The binder covered a helical face of its target, a polymorphic toxin type 27 domain-containing protein from Streptomyces, along with neighboring loops and part of the N-terminal segment. This surface mixed small nonpolar patches with acidic and basic side chains. The structures here were modeled, so every effect on binding is a prediction rather than a measurement.

Target sequence: MLAGDTPVLVHNSGGCPTDVALGTRKHGLRDFADGKGYTHYLDSDIWEAQVRAAAHNPNVRLHVRLDGFSGSNPSEQFASAYKNGSGGNWFATEREMYHVGKAVRVGDRSWDSITFYRGGAEVKVPMPGFLSGG

Starting minibinder, 72 residues: GRARVYYTEDGRDRVVELPARKLQDFLQRDIERVYDAVDSSLSADGFVTFRYVRRDADGRRVAENFVRIKRL

Folding the sequences together gives this model.
């Protein structure tokens, strides 16, 4: 048994990571994730595919840390990142929020299944209107 | 480092080898143009496996493809 490896999750019904944390490296995502035992993809060559897979899988608990996002409140922080991540000029965390929002839009993930954090505390973020099925 | 990617294209199994730093670009260009990653796992033998799906115009999942990646 390789003691230092990330636990292997069999995905057919539960083989994926149990909890995944998203957010910026510069504002403490690694320490937050490590302290909680959540998976992070900060050092992964395939982070975008892994984040996308996690966002679209409702069996993964998704933890979004908003620290360091542009915006004056949590709703603006998410909306701004989603908008930028949907375009052609983004940085990694904005792309993460794009994939999270996309998963909600296509019906793979409910908005209420996402836990948002600022300063180490859970924060309530109303679902942005642009993610509602019209 | 380098990685090997196993996938299916047009009913045929494909294998490509590329630098690990190029994996994200490869997935975006050759897989994710049509498919969304909806699941991933790490096997005991060291493969990261992604489940990719194609969607119809209504967003419903109509096909799936598995992509397996091993770092060399």

Each candidate carried one mutation in the binder and was compared with the parent, meaning the best design up to that point.

## Candidate 1: A37K

A37K was computed to be strongly unfavorable. The alanine, in strand 3, had nestled against the target's R52 and A53, and with lysine no reliable complex emerged. A long, positive side chain probably fit poorly in a tight space beside an arginine.

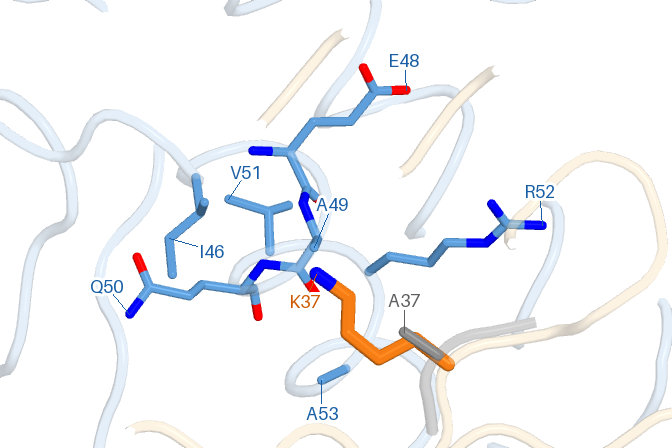
A37K overlaid on the parent's pose near target A49, R52 and A53, with the old side chain gray, the new one orange and target residues blue. In every panel, a dashed line is a polar contact in that particular model; the description keeps to bonds found in a majority of the models.

## Candidate 2: R55A

Predicted affinity was far lower with R55A. This strand 4 arginine had rested on target V106 and formed a salt bridge with target D108. Alanine offers neither the reach nor the charge, which may explain why the binder could no longer be placed with confidence.

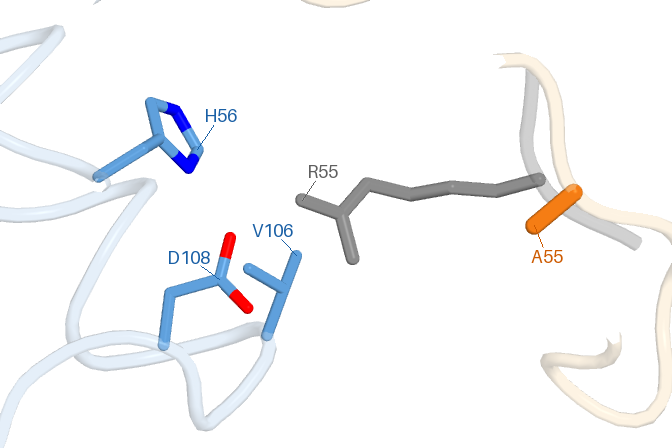
R55A superimposed on the parent's pose, with target H56, V106 and D108.

## Candidate 3: Q24D

Q24D, in helix 1, gave a much lower predicted affinity. The glutamine had lain against target E48 and hydrogen-bonded to its backbone, whereas the mutant's binding mode was uncertain. Aspartate likely brought an unwelcome negative charge close to that glutamate.

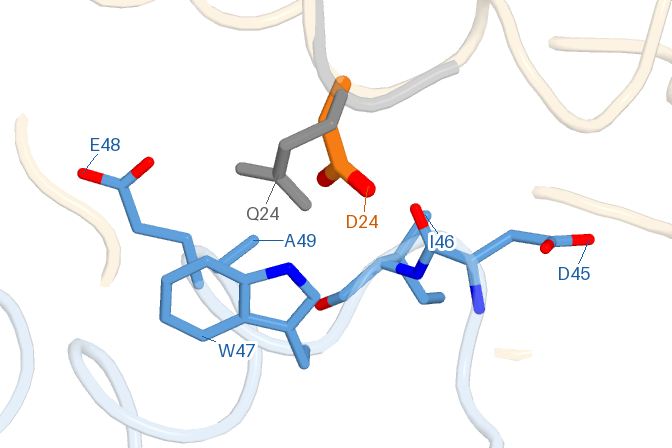
Q24D overlaid on the parent's pose beside target residues D45 through A49.

## Candidate 4: D36L

The strand 3 mutation D36L was computed to be highly unfavorable. The aspartate had formed salt bridges with the target's R52 and K102. Leucine yielded no dependable pose, presumably because it left this basic patch without its acidic partner.

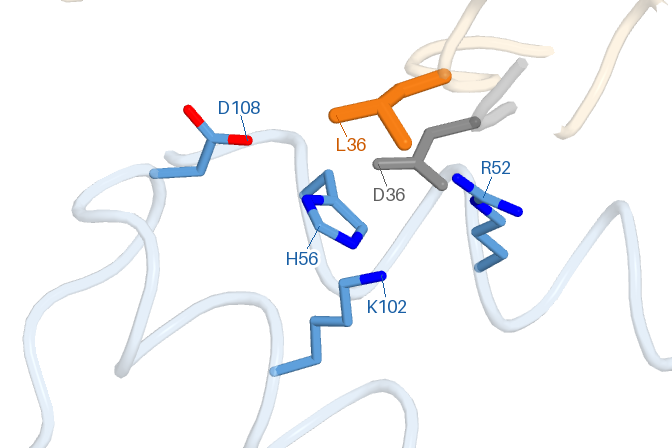
D36L with target R52, H56, K102 and D108.

## Candidate 5: L27W

With L27W, predicted affinity was sharply lower. The helix 1 leucine had only grazed target I46 and A49, yet tryptophan left the complex poorly defined. Its large ring may have crowded the target or the binder's own core.

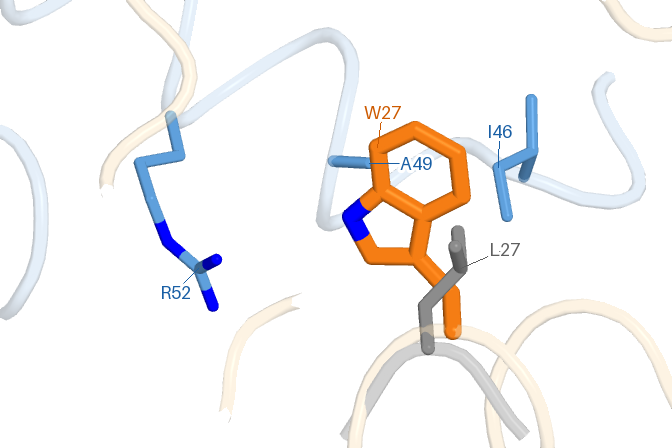
L27W near target I46, A49 and R52.

## Candidate 6: L42R

Predicted affinity was higher with L42R, and this candidate became the parent. The strand 3 leucine had made no consistent contact with the target, while the arginine's backbone hydrogen-bonded to the backbone of target G15. Since the bond did not involve the side chain, arginine may have helped indirectly, by shifting how the strand lay against this loop.

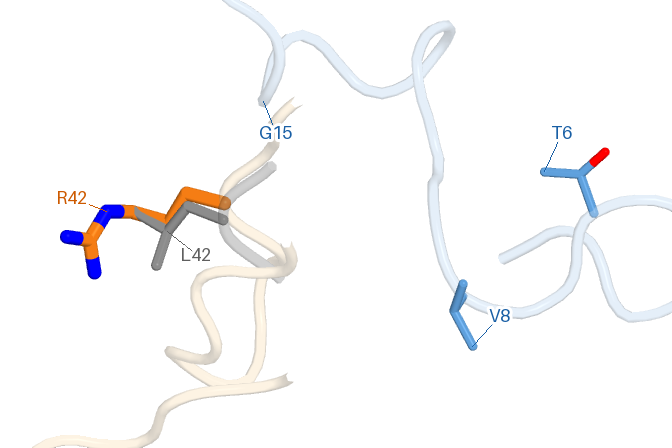
L42R with target T6, V8 and G15.

## Candidate 7: Y52Q

Y52Q was computed to be very unfavorable. The binder's strand 4 tyrosine had merely brushed target A49, and with glutamine no trustworthy pose was found. So light a contact does not explain the loss, though the ring may have supported the binder's own fold.

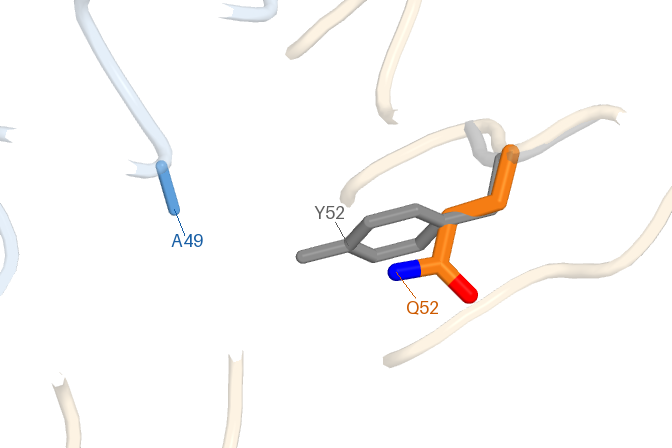
Binder mutation Y52Q beside target A49.

## Candidate 8: F66I

F66I left predicted affinity about the same, and it was not kept. The strand 5 phenylalanine had leaned on target V8, whereas isoleucine made no lasting contact. Binder S41 meanwhile came to rest on target G15, so the ring's contact was either minor or offset.

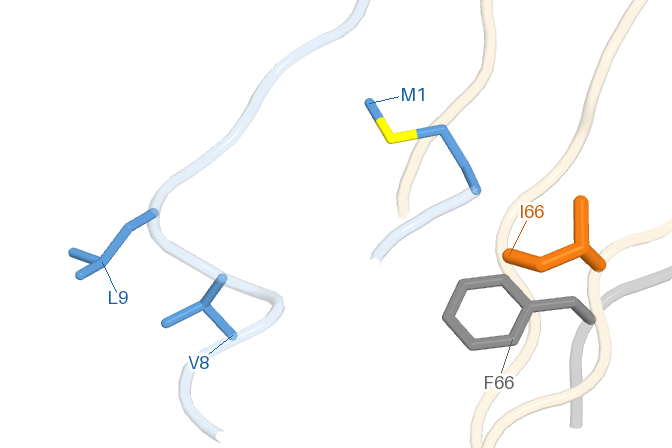
F66I with target M1, V8 and L9.

## Candidate 9: V48L

V48L, in strand 4, was computed to be favorable and joined L42R in the parent. Valine had only skimmed target I46, and leucine lightly touched both I46 and target Q50.

More changed elsewhere. Binder Q24 gained packing on target I46, and binder S41 left target C16 to pack on L9 and hydrogen-bond to the V10 backbone. The longer side chain may have helped by reseating the binder.

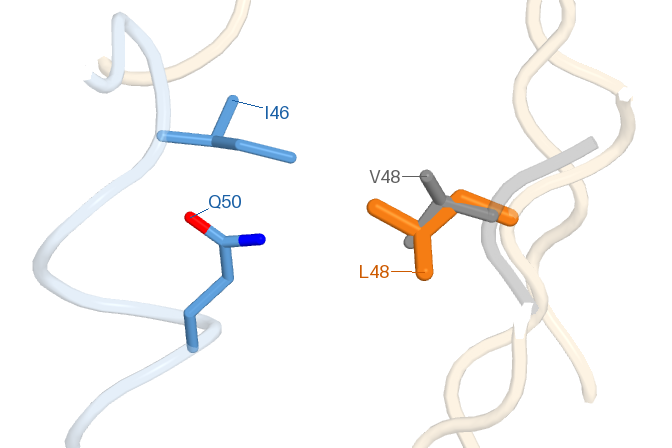
Binder mutation V48L with target I46 and Q50.

## Candidate 10: Q24D

Tried again on the updated parent, Q24D gave a lower predicted affinity. Like glutamine, aspartate packed on target I46 and E48 and hydrogen-bonded to the backbone of W47 and E48, and it added a bond to the A49 backbone. The contacts therefore did not account for the drop. Repulsion from target E48 would fit both this result and the larger loss in candidate 3.

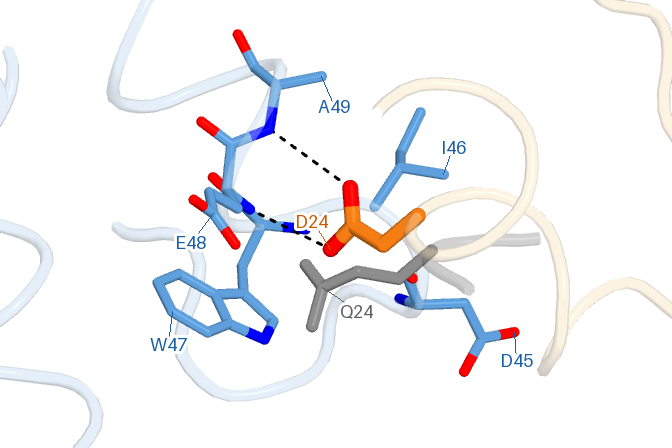
Q24D with target D45, I46, W47, E48 and A49.

## Candidate 11: R61E

The charge reversal R61E was computed to be strongly unfavorable. This loop arginine had formed a salt bridge with target D108, but glutamate held no stable contact, and binder R55 also slipped off target V106. Binder F66 gained packing on target V8. As with R55A, the result suggested that D108 needed positive partners.

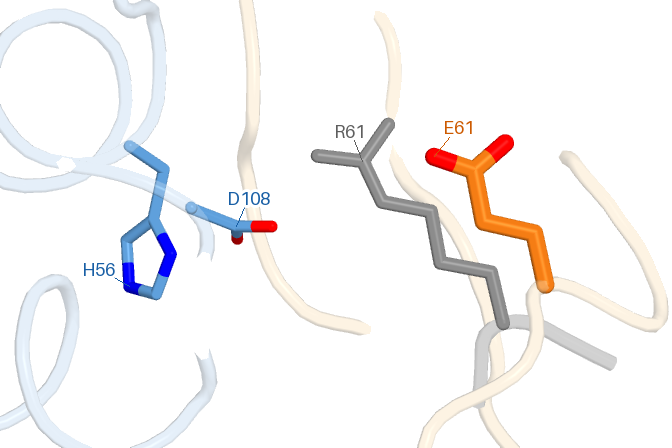
R61E near target H56 and D108.

## Candidate 12: Q28Y

Q28Y was computed to be roughly neutral and was not carried forward. In helix 1, tyrosine kept the glutamine's hydrogen bond to target E48 and also packed against that residue. Binder E32, however, stopped packing on target R52, so gain and loss may have canceled.

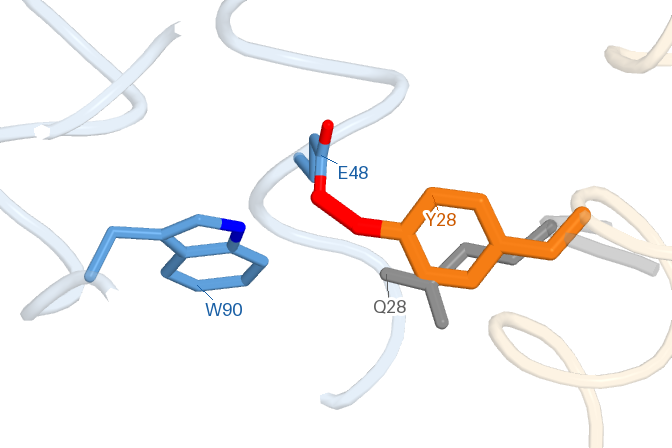
Q28Y with target E48 and W90.

## Candidate 13: F50L

Predicted affinity was lower for F50L. From strand 4, the phenylalanine had covered target I46, A49, Q50 and A53, while leucine made only glancing contact with I46 and A49. It was probably too small to span the patch.

Binder L48 gained packing on target I46, and binder D36 replaced E32 in packing on target R52. Binder D39 and S41 both came away from target L9.

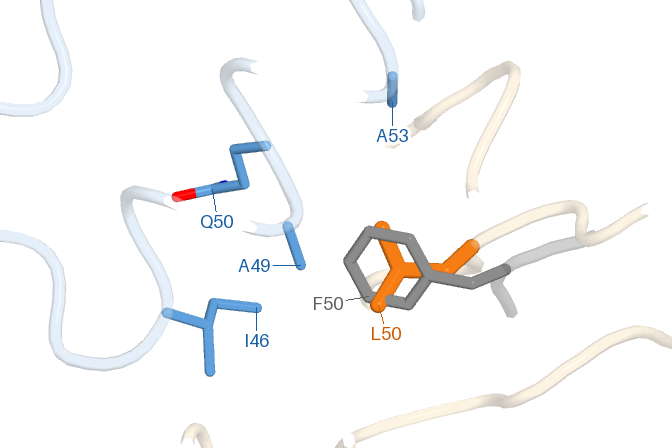
Binder mutation F50L with target I46, A49, Q50 and A53.

## Candidate 14: Y35M

Y35M brought a far lower predicted affinity. The loop tyrosine had made only marginal contact with target R52, yet methionine gave no convincing complex. The contacts leave this unexplained, although the ring may have steadied the loop leading into strand 3.

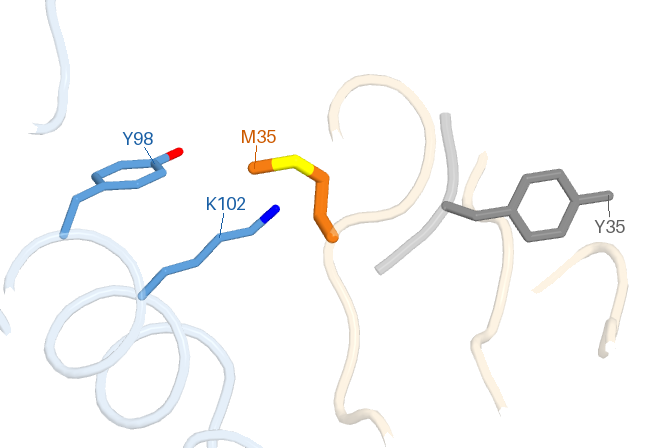
Y35M superimposed on the parent's pose near target Y98 and K102.

## Candidate 15: L23F

In helix 1, L23F was computed to be highly unfavorable. Leucine had sat against target I46, and with phenylalanine the binder's position became uncertain. Together with L27W, this suggested that the side of the helix facing I46 had little room for aromatic rings.

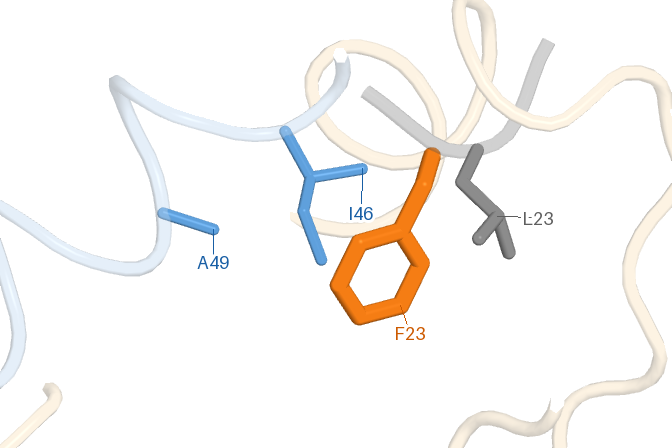
L23F beside target I46 and A49.

## Candidate 16: R71H

Predicted affinity was essentially unchanged by R71H, so the parent stayed as it was. The strand 5 arginine had formed a salt bridge with target D45, which histidine scarcely reached. This pairing near the binder's C-terminus apparently contributed little, perhaps because it was exposed to solvent.

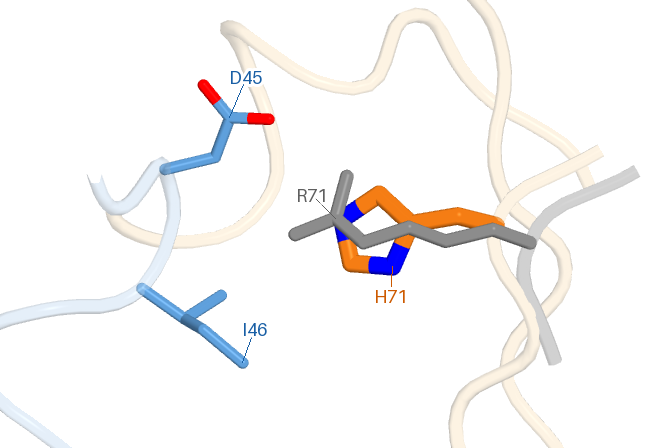
R71H with target D45 and I46.

## Candidate 17: D36E

D36E gave a higher predicted affinity and was added to the parent. Aspartate had formed salt bridges with target R52 and K102. Glutamate kept the K102 bridge, packed on R52 instead of pairing with it, and reached target H56 with both packing and a hydrogen bond. Binder E32 lost its packing on R52.

Unlike D36L, this mutation preserved the negative charge, and the extra methylene group likely supplied useful reach.

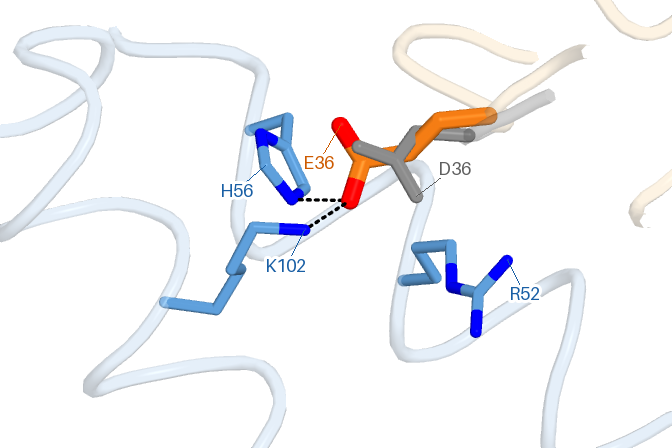
D36E with target R52, H56 and K102.

## Candidate 18: A37P

A37P was computed to be favorable, and it too was carried forward. Proline retained the alanine's packing on target R52 and A53 and extended it to A49, while neighboring binder E36 gained a salt bridge with R52. The compact, uncharged ring probably filled a space that could not accept lysine, and it may also have stiffened the backbone next to E36.

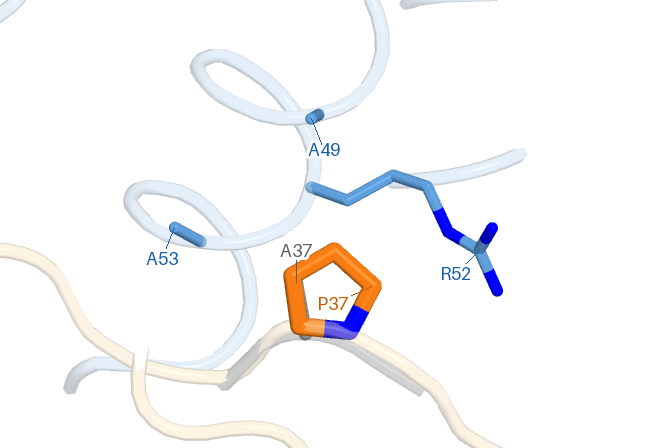
A37P with target A49, R52 and A53.

## Candidate 19: E32Y

With E32Y, predicted affinity was lower. The loop glutamate's salt bridge with target R52 gave way to a backbone hydrogen bond to that residue. Binder Q28 switched its hydrogen bond from target E48 to R52, binder E36 stopped packing on R52, and binder P37 lost target A49, which binder L27 picked up. Removing the acid seemed to unsettle the network around R52.

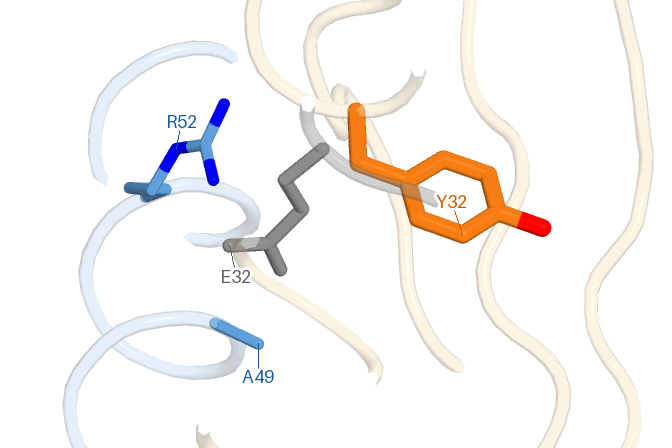
E32Y near target A49 and R52.

## The best design

Candidate 18 was the best overall, carrying D36E/A37P/L42R/V48L. Its predicted affinity was far higher than that of the starting design, and its interface was modeled with confidence.

Final sequence: GRARVYYTEDGRDRVVELPARKLQDFLQRDIERVYEPVDSSRSADGFLTFRYVRRDADGRRVAENFVRIKRL

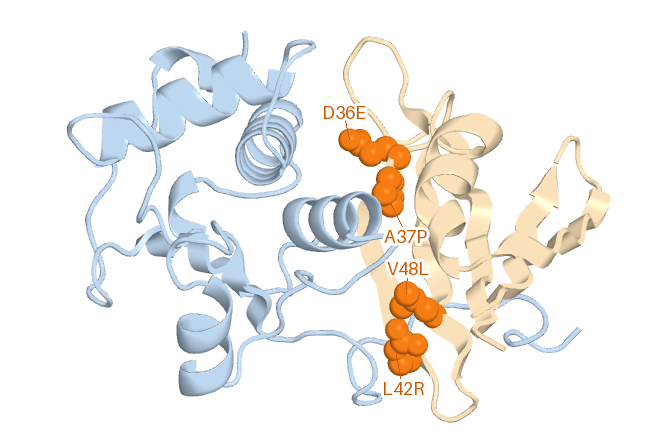
The whole final complex, with the target pale blue, the binder pale orange and the side chains that differ from the start as orange spheres.

## What the predictions favor

On the patch formed by target I46, A49, Q50 and A53, the predictions favored closely fitted nonpolar side chains: phenylalanine at binder position 50, proline at 37, and leucine at 23, 27 and 48. Shrinking position 50, placing aromatic rings at 23 or 27, and putting lysine at 37 were all unfavorable.

The charged sites called for complementary partners. Target R52 and K102 were best served by glutamates at binder positions 32 and 36, the latter also reaching target H56. Target D108 favored arginines at binder positions 55 and 61. Near target E48, neutral hydrogen-bonding side chains suited binder positions 24 and 28, and aspartate at 24 was one to avoid.

Along the target's N-terminal segment, the predictions favored arginine at binder position 42, with its backbone bond to target G15. Binder D39 also hydrogen-bonded to target H11 and N57, but it was never varied. Binder positions 66 and 71 tolerated the substitutions tried, whereas binder Y35 and Y52 appeared worth keeping despite their slight contact with the target.